The target was the FAD assembly factor SdhE from Pseudomonas syringae pv. syringae.

Target sequence: MVEDVELNRLYWHSRRGMLELDVLLVPFVREVYPHLNDVDRDLYRRLLTCEDQDMFGWFMQRAESEDAELQRMVRMILDRVQPQ

Starting antibody Fv, numbered sequentially along each chain: VH: QITLKESGPTLVKPTQTLTLTCSFSGFSLNTKGVGVGWIRQPPGKALEWLALIHWDGRKYHTTSLKTRLTISKDTSKNQVVLTMTNMDPVDTATYYCARYDAPGFDEEHYDEIWGQGTTVTVSS VL: ELVLTQPPSVSAAPGQKVTISCSGSSSFIRYTLVSWYQQLPGTAPKLLIYDSDDRASGIPDRFSGSKSGTSATLGITGLQTGDEADYYCGTIETKDIQLVFGGGTELTVL

In silico complex, binder last:
Amino acid sequence: MVEDVELNRLYWHSRRGMLELDVLLVPFVREVYPHLNDVDRDLYRRLLTCEDQDMFGWFMQRAESEDAELQRMVRMILDRVQPQ
Amino acid sequence: QITLKESGPTLVKPTQTLTLTCSFSGFSLNTKGVGVGWIRQPPGKALEWLALIHWDGRKYHTTSLKTRLTISKDTSKNQVVLTMTNMDPVDTATYYCARYDAPGFDEEHYDEIWGQGTTVTVSS
Amino acid sequence: ELVLTQPPSVSAAPGQKVTISCSGSSSFIRYTLVSWYQQLPGTAPKLLIYDSDDRASGIPDRFSGSKSGTSATLGITGLQTGDEADYYCGTIETKDIQLVFGGGTELTVL
């Protein structure tokens, strides 16, 4: 009940209105986030506080975050959708 | 009440440029999370997405038609304009505009409202 | 390029259930969100399902969506004659950001 409300709120925070981000973040928050441990859940919430322009650069692989933990989360999200 | 209406020529000749206008009311394209897009449907065939413009001016185009499509907005007139160059008879279709709205944190809502469509015939 | 494949037609009697499948030309659909649209004869499409399993506003719960593997499914229970329509799936391709529709499925209620 409370967790469902918090997850739903996080889902809408993940939807940035920028298709390049939305196609990565929205499926991730729906399908992966609920199964993450507490550390990685907190890291994802921190990622969402970043500006869209910074995240765009990271997810389009034009730059990397100087924060090693944020860059780890970016990599986790990208690894899900990049073909091997 | 949200409404969208497509307008423009109903007949164009091959090689001409088509310009379609989506006029809307009941919302603003300045609102975060709002976008207006264009979709077409040839007679008896499937839907084909064309382009989308968001509140902050970001634009997206279907890759197969990207060099032929331009999308722009005039937020003071509540209009979005689609331009398609070098029209061909295969571009004969009903053209729809649609609004989607994914407002931010304070409202849990996703919505799509479509116009009625306008039929464009490209006659050789 | 991502291609979404749907059966061209399905049919069932009033009161019964049908499912309509949507599959991608690659494993890509596994990681994306799927939308479903209803297009009644002579009308514009209407959103039924977004984000794979969320019903749009005003859509009755006899319409449902799901996704498993490389396939998405629209389910319709308690079929009514007013459900006769074309149904489309759609998703966003991430390699080249664009929306993609399936070819459509004609539902006949016999």
């Amino acid at each position: 009940m409370v967790e469902d409300v918090e997850l739903n709120r996080l889902y809408w925070h993940s939807r940035r209105g920028m298709l390049e981000l939305d196609v990565l973040l929205v499926p991730f928050v729906r399908e992966v986030y609920p199964h993450l441990n507490d550390v990685d859940r907190d890291l994802y919430r921190r990622l969402l506080t970043c500006e869209d322009q910074d995240m765009f650069g990271w997810f389009m692989q034009r730059a990397e975050s100087e924060d090693a933990e944020l860059q780890r989360m970016v990599r986790m999200i990208l690894d899900r959708v990049q073909p091997q | 009440q949200i409404t969208l209406k497509e307008s423009g020529p109903t007949l164009v000749k091959p090689t001409q440029t088509l310009t379609l206008t989506c006029s809307f009311s009941g919302f603003s394209l300045n609102t975060k999370g709002v976008g207006v897009g264009w979709i077409r449907q040839p007679p008896g065939k499937a839907l084909e997405w064309l382009a989308l413009i968001h509140w902050d001016g970001r634009k997206y185009h279907t890759t197969s038609l990207k060099t032929r499509l331009t999308i722009s907005k005039d937020t003071s007139k509540n209009q979005v304009v689609l331009t398609m160059t070098n029209m061909d008879p295969v571009d004969t279709a009903t053209y729809y505009c649609a609004r989607y709205d994914a407002p931010g944190f304070d409202e849990e809502h996703y919505d799509e409202i479509w116009g009625q469509g306008t039929t464009v015939t490209v006659s050789s | 390029e991502l291609v979404l494949t749907q059966p061209p037609s399905v049919s069932a009697a009033p009161g019964q259930k049908v499912t309509i499948s949507c599959s991608g030309s690659s494993s890509f659909i596994r990681y994306t969100l799927v939308s479903w649209y209803q297009q009644l004869p002579g009308t514009a499409p209407k959103l039924l399902i977004y984000d794979s399993d969320d019903r749009a506003s005003g859509i009755p719960d006899r319409f449902s969506g799901s996704k498993s593997g490389t396939s998405a499914t629209l389910g319709i229970t308690g079929l009514q004659t007013g459900d006769e329509a074309d149904y489309y799936c759609g998703t966003i391709e991430t390699k080249d950001i664009q929306l993609v529709f399936g070819g459509g499925t004609e539902l006949t209620v016999l």

All structures and binding effects described here were predicted by a model, and experiments might show something different.

## Heavy-chain Y60F

The heavy-chain replacement Y60F, in CDR-H2, left predicted binding about unchanged. The tyrosine had rested against target L19 and E20 and hydrogen-bonded to E20. Phenylalanine kept the packing but lacked the hydroxyl for the bond, which suggested that this bond contributed little. The starting sequence remained the working design.

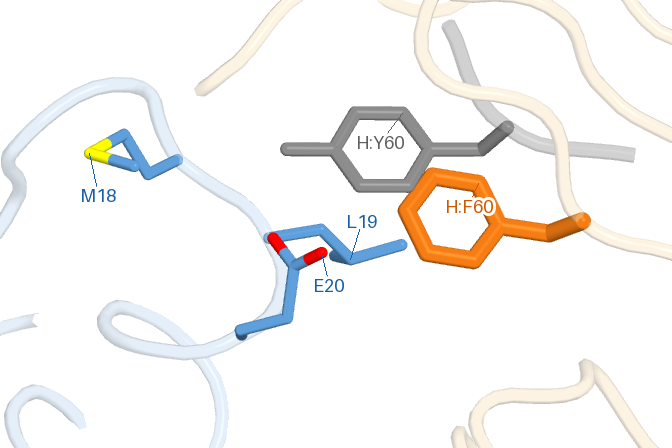
Heavy-chain Y60F, with the old side chain in gray, the new one in orange, and target M18, L19 and E20 in blue. The close-ups each come from a single predicted structure, whose polar contacts are dashed; a bond that most other predictions lack is treated as absent in the text.

## Heavy-chain R58Q and Y60F

Combining heavy-chain R58Q with Y60F was predicted to destabilize the complex, and the pair was dropped. The CDR-H2 arginine had lain against target M18 and hydrogen-bonded to the backbone of G17, whereas the shorter, neutral glutamine bonded to target E20. Since Y60F alone had been neutral, losing the arginine was the likely cause, at least alongside that phenylalanine.

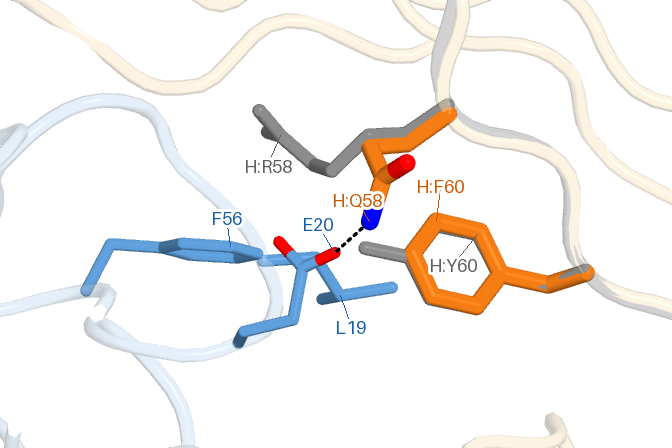
Heavy-chain R58Q and Y60F near target L19, E20 and F56, with the old binder laid onto the new pose.

## Light-chain I92V

Light-chain I92V, in CDR-L3, probably underperformed the working design in silico and was not kept. Isoleucine had touched target V23, and valine, although one carbon smaller, touched both L19 and V23. Elsewhere, heavy-chain H54 lost its hydrogen bond to target G17, but that had also happened with Y60F at no cost. The contacts offered no clear explanation.

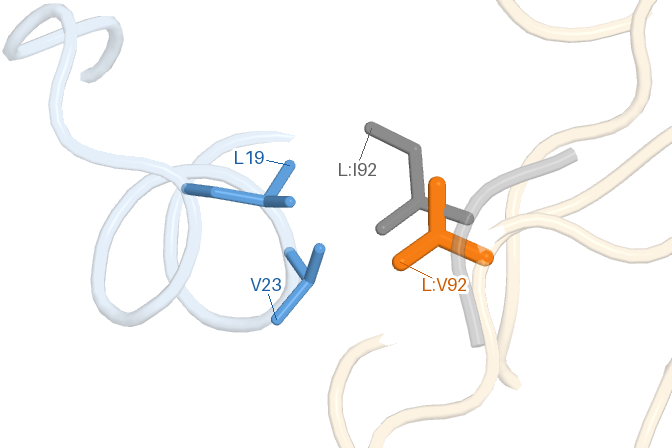
Light-chain I92V beside target L19 and V23.

## Heavy-chain A102D and light-chain D51L

Heavy-chain A102D with light-chain D51L was computed to be neutral, so neither was adopted. In CDR-L2, leucine kept the aspartate's packing against target Y11 but gave up its salt bridge to R15 and hydrogen bonds to Y11 and R30. In CDR-H3, the new aspartate traded alanine's packing against target R15 for a backbone hydrogen bond, while bringing its negative charge near target D22. New packing by heavy-chain P103 and Y110 may have offset the poorer electrostatics.

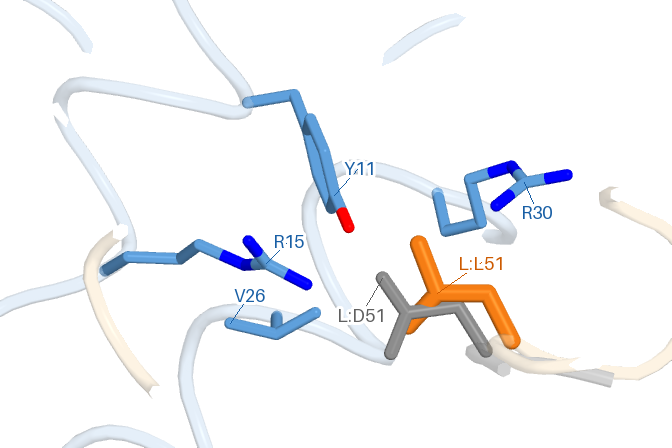
Light-chain D51L among target Y11, R15, V26 and R30.

## Heavy-chain E108P and H109Y

The heavy-chain replacements E108P and H109Y were computed to be highly unfavorable and were discarded. Both original CDR-H3 residues had only grazed target W12, yet the altered antibody could not be placed reliably on the target. Proline restricts the backbone and tyrosine adds bulk, so either might have disturbed the shape of the loop.

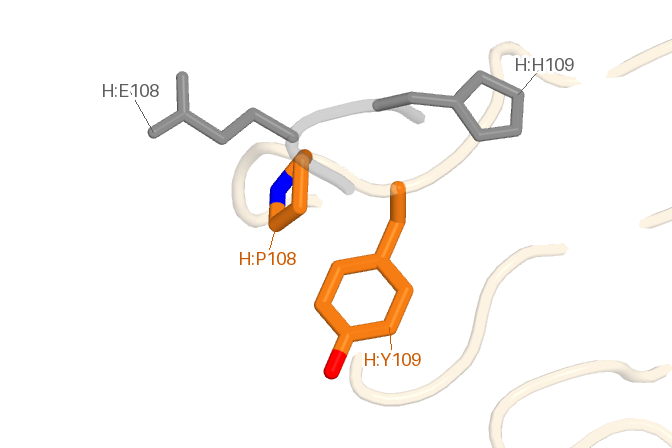
Heavy-chain E108P and H109Y, with the old binder overlaid on the new pose and no target residue close enough to draw.

## Heavy-chain P103I

Heavy-chain P103I performed about as well as the working design in silico and was not carried forward. Proline and isoleucine alike made only glancing contact with target W12. Farther along CDR-H3, F105 and E107 gained hydrogen bonds to target R9 and N8, while heavy-chain K32 approached the similarly charged target R16. A larger hydrophobic side chain apparently found nothing more to cover here.

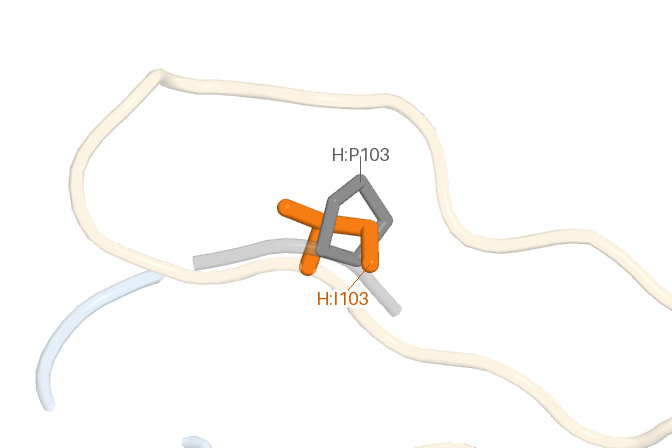
Heavy-chain P103I, with no target residue near enough to be drawn.

## Heavy-chain H109F

The design carrying heavy-chain H109F was predicted to bind far more weakly and was rejected. Histidine had scarcely reached target W12, and with phenylalanine no dependable binding arrangement emerged, so direct contacts could not explain the loss. One possibility was that CDR-H3 could not accommodate a six-membered aromatic ring here, which would also fit the earlier design containing H109Y.

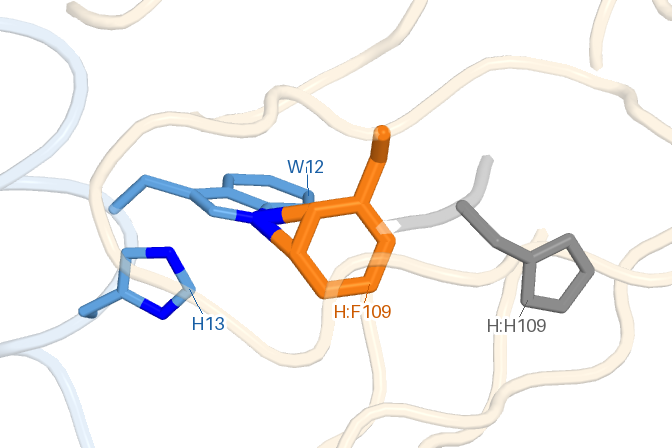
Heavy-chain H109F near target W12 and H13, with the old binder superimposed on the new pose.

## Light-chain D54L and I92T

Together, light-chain D54L and I92T made no appreciable difference to predicted binding, and the working design stood. In CDR-L2, a salt bridge to target R30 gave way to leucine packing against Y11. In CDR-L3, threonine, branched like isoleucine, preserved the contact with target V23. Each replacement might have been harmless, or a gain from one might have hidden a loss from the other.

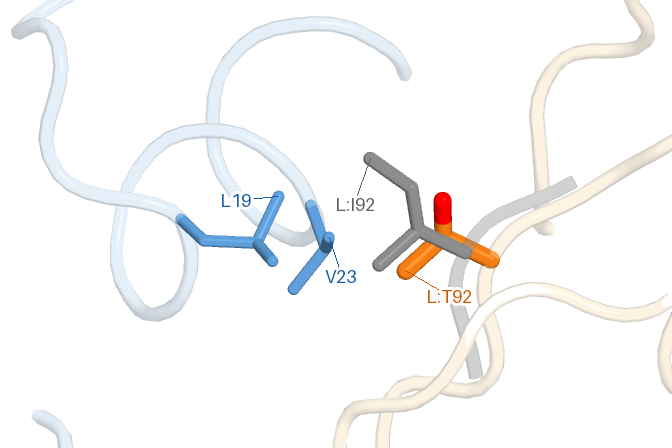
Light-chain I92T next to target L19 and V23.

## Heavy-chain H54Y and Y60V

Heavy-chain H54Y with Y60V underperformed in silico and was set aside. Histidine had hydrogen-bonded to the backbone of target G17 and rested on L19. The larger tyrosine instead lay against target M18 and E20, bonding to E20 and the L19 backbone. Valine at position 60 hardly reached E20 and no longer covered L19. Reduced packing around that leucine was a plausible cause, though neither CDR-H2 replacement was tested alone.

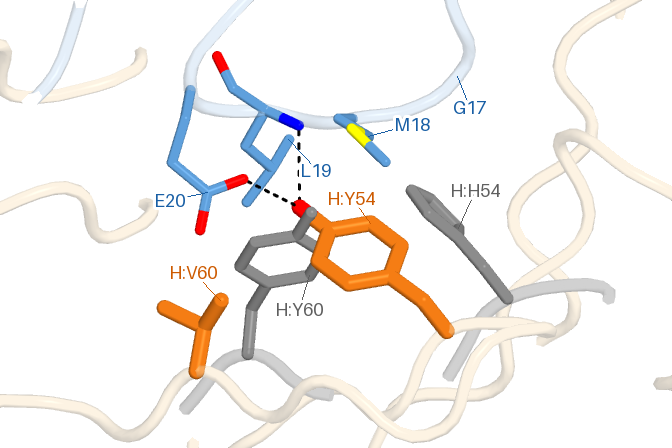
Heavy-chain H54Y and Y60V along target G17, M18, L19 and E20.

## Light-chain I97R

Light-chain I97R was predicted to destabilize the complex severely and was not retained. The CDR-L3 isoleucine had nestled against target L19 and E20, while the arginine design gave no trustworthy structure of the complex. Although arginine can pair with glutamate, a long, charged side chain probably fitted poorly where a compact nonpolar one had covered L19.

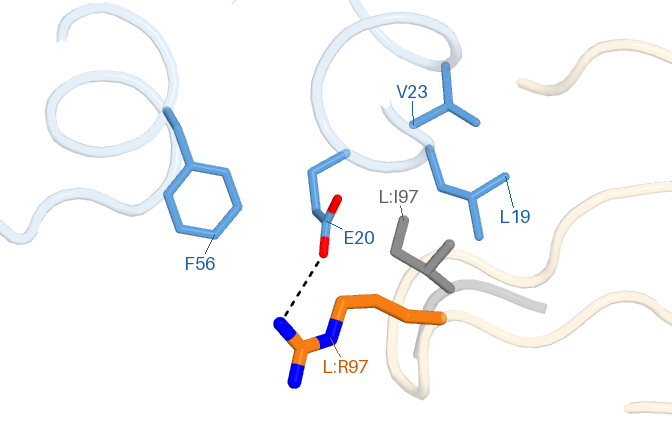
Light-chain I97R with target L19, E20, V23 and F56.

## Heavy-chain Y60L and H109M

With heavy-chain Y60L and H109M, the computed stability of the complex stayed about the same, and so the working design was unchanged. Leucine retained the tyrosine's contact with target L19 but not those with E20. Methionine lost the histidine's faint touch on target W12. Position 109 thus did not seem to demand histidine, and a flexible chain may have fitted where phenylalanine had not.

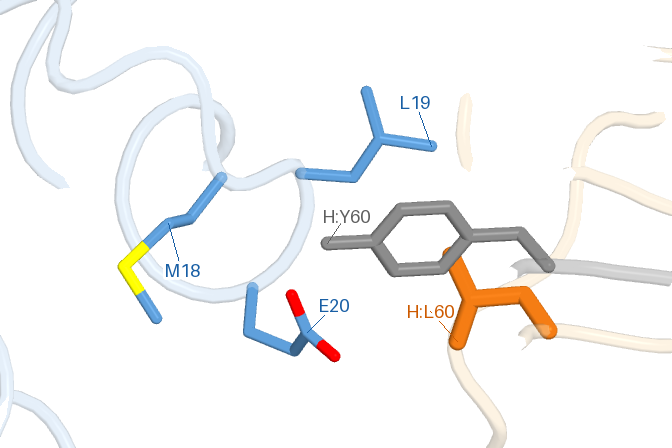
Heavy-chain Y60L beside target M18, L19 and E20.

## Heavy-chain F105P and light-chain D54L

Heavy-chain F105P with light-chain D54L was predicted to stabilize the complex, and this became the working design. The CDR-H3 phenylalanine had made no consistent target contact, whereas proline settled against target H13 and R16. The light-chain leucine again exchanged a salt bridge with target R30 for packing against Y11.

Proline may have held the loop in a shape suited to this surface. However, D54L had previously appeared only alongside I92T, so the gain could not be assigned to either replacement alone.

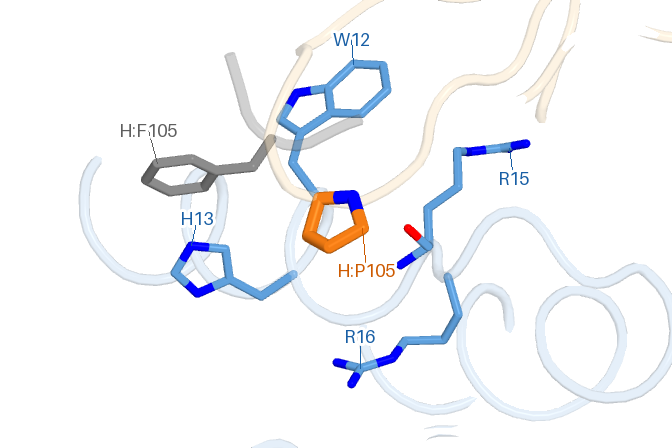
Heavy-chain F105P near target W12, H13, R15 and R16, with the old binder laid over the new pose.

## Heavy-chain P105T

Heavy-chain P105T matched the new working design in silico, and proline stayed. Where proline had leaned on target H13 and R16, threonine packed against W12 and H13, and its backbone hydrogen-bonded to the backbones of W12 and R15. Unlike proline, threonine has a backbone NH to donate. The tie suggested that different compact residues could serve here through different contacts.

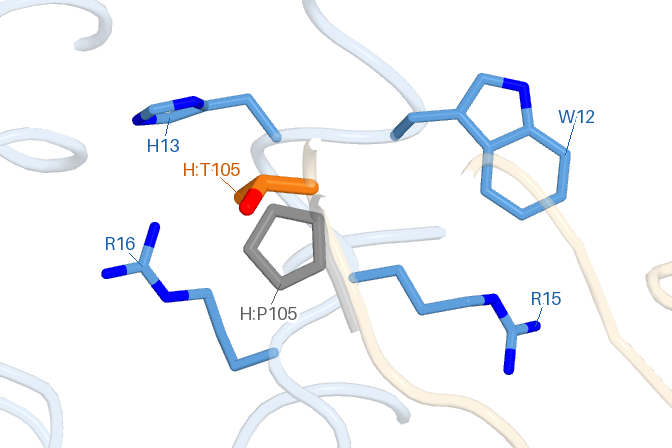
Heavy-chain P105T with target W12, H13, R15 and R16.

## Heavy-chain P103G

The design with heavy-chain P103G was predicted to bind more tightly and took over as the working design. Proline had lacked any lasting target contact, and glycine only brushed target W12 and R15. Elsewhere, heavy-chain A102 gained a backbone hydrogen bond to target R15, heavy-chain H54 regained its bond to target G17, and light-chain L54 shifted from target Y11 to R30.

The benefit therefore seemed indirect. Isoleucine had brought no gain here in the earlier background, so glycine's particular backbone freedom may have let CDR-H3 and its neighbors seat better.

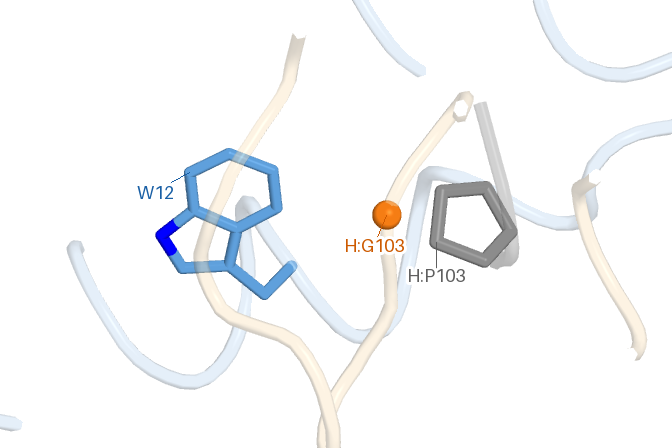
Heavy-chain P103G near target W12.

## Heavy-chain W55N and light-chain Y31E

Heavy-chain W55N and light-chain Y31E were computed to have little net effect and were not taken up. The CDR-H2 tryptophan had covered target G17, and the CDR-L1 tyrosine had lain against target R80. Neither new residue held a steady contact, even though glutamate could in principle have paired with R80. Added packing by heavy-chain L52 and H54, on target L19 and G17 respectively, may have compensated.

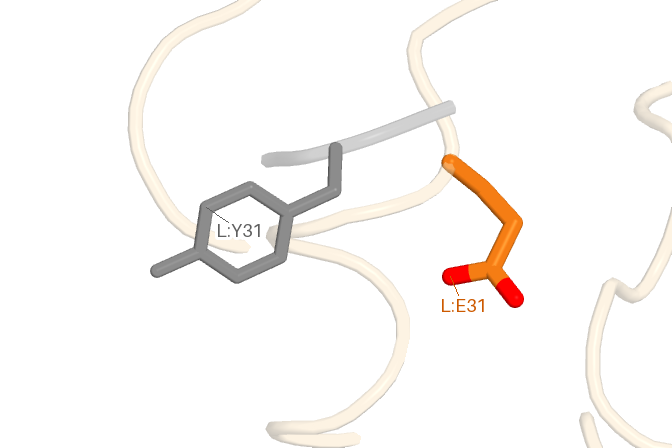
Light-chain Y31E, with the old binder overlaid on the new pose and no target residue within drawing range.

## Heavy-chain Y60N and light-chain Y31L

Heavy-chain Y60N with light-chain Y31L outperformed the working design in silico, and both were kept. Asparagine preserved a hydrogen bond to target E20 without the tyrosine's packing, while the light-chain leucine let go of target R80. Heavy-chain W55, A102 and P105 gained packing against target M18, G17 and R16, respectively, although some hydrogen bonds elsewhere were lost. A small amide suits a carboxylate partner and may have let the surrounding loops fit more closely, but the effects of the two replacements were not separated.

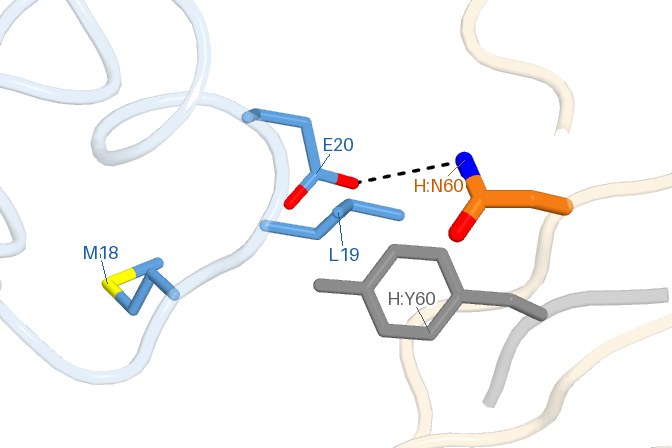
Heavy-chain Y60N beside target M18, L19 and E20.

## The final design and what the predictions favored

The best design overall carried heavy-chain Y60N, P103G and F105P with light-chain Y31L and D54L. It was predicted to bind far more tightly than the starting antibody, and its interface was modeled with confidence.

Final sequence: VH: QITLKESGPTLVKPTQTLTLTCSFSGFSLNTKGVGVGWIRQPPGKALEWLALIHWDGRKNHTTSLKTRLTISKDTSKNQVVLTMTNMDPVDTATYYCARYDAGGPDEEHYDEIWGQGTTVTVSS VL: ELVLTQPPSVSAAPGQKVTISCSGSSSFIRLTLVSWYQQLPGTAPKLLIYDSDLRASGIPDRFSGSKSGTSATLGITGLQTGDEADYYCGTIETKDIQLVFGGGTELTVL

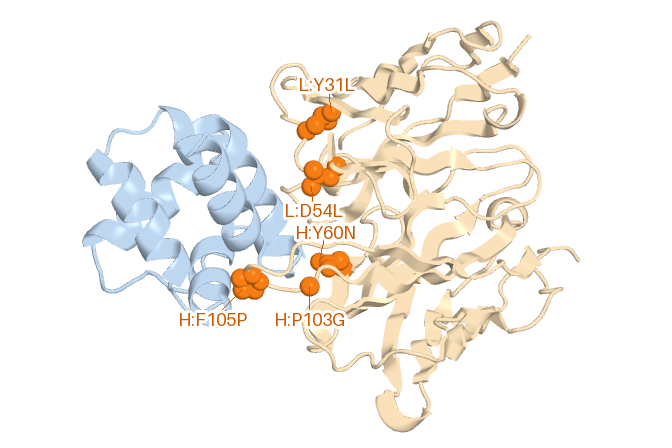
The whole final complex, with the target in pale blue, the binder in pale orange and the side chains that differ from the start as orange spheres.

The predictions favored nonpolar cover for target L19, V23, V26 and P27, supplied largely by light-chain L33, I92 and I97. Beside this patch, target E20 was met by a positive charge from heavy-chain R58 and a hydrogen bond from heavy-chain N60, although position 60 also tolerated phenylalanine and, in a paired design, leucine. Light-chain D51, D53 and K67 complemented the charges of target R15, R30 and E31, and a leucine at light-chain 54 lay against target Y11 and W12. In heavy-chain CDR-H3, the models preferred glycine at 103, together with a compact proline or threonine at 105 facing target H13.

The predictions argued most strongly against arginine at light-chain 97 and phenylalanine at heavy-chain 109, as well as heavy-chain H109Y combined with E108P. They also disfavored the heavy-chain pairs R58Q with Y60F and H54Y with Y60V and, less certainly, valine at light-chain 92. Overall, they favored a binder that kept the hydrophobic patch covered, matched the charges around it and avoided added aromatic bulk at heavy-chain 109, even though that position hardly met the target.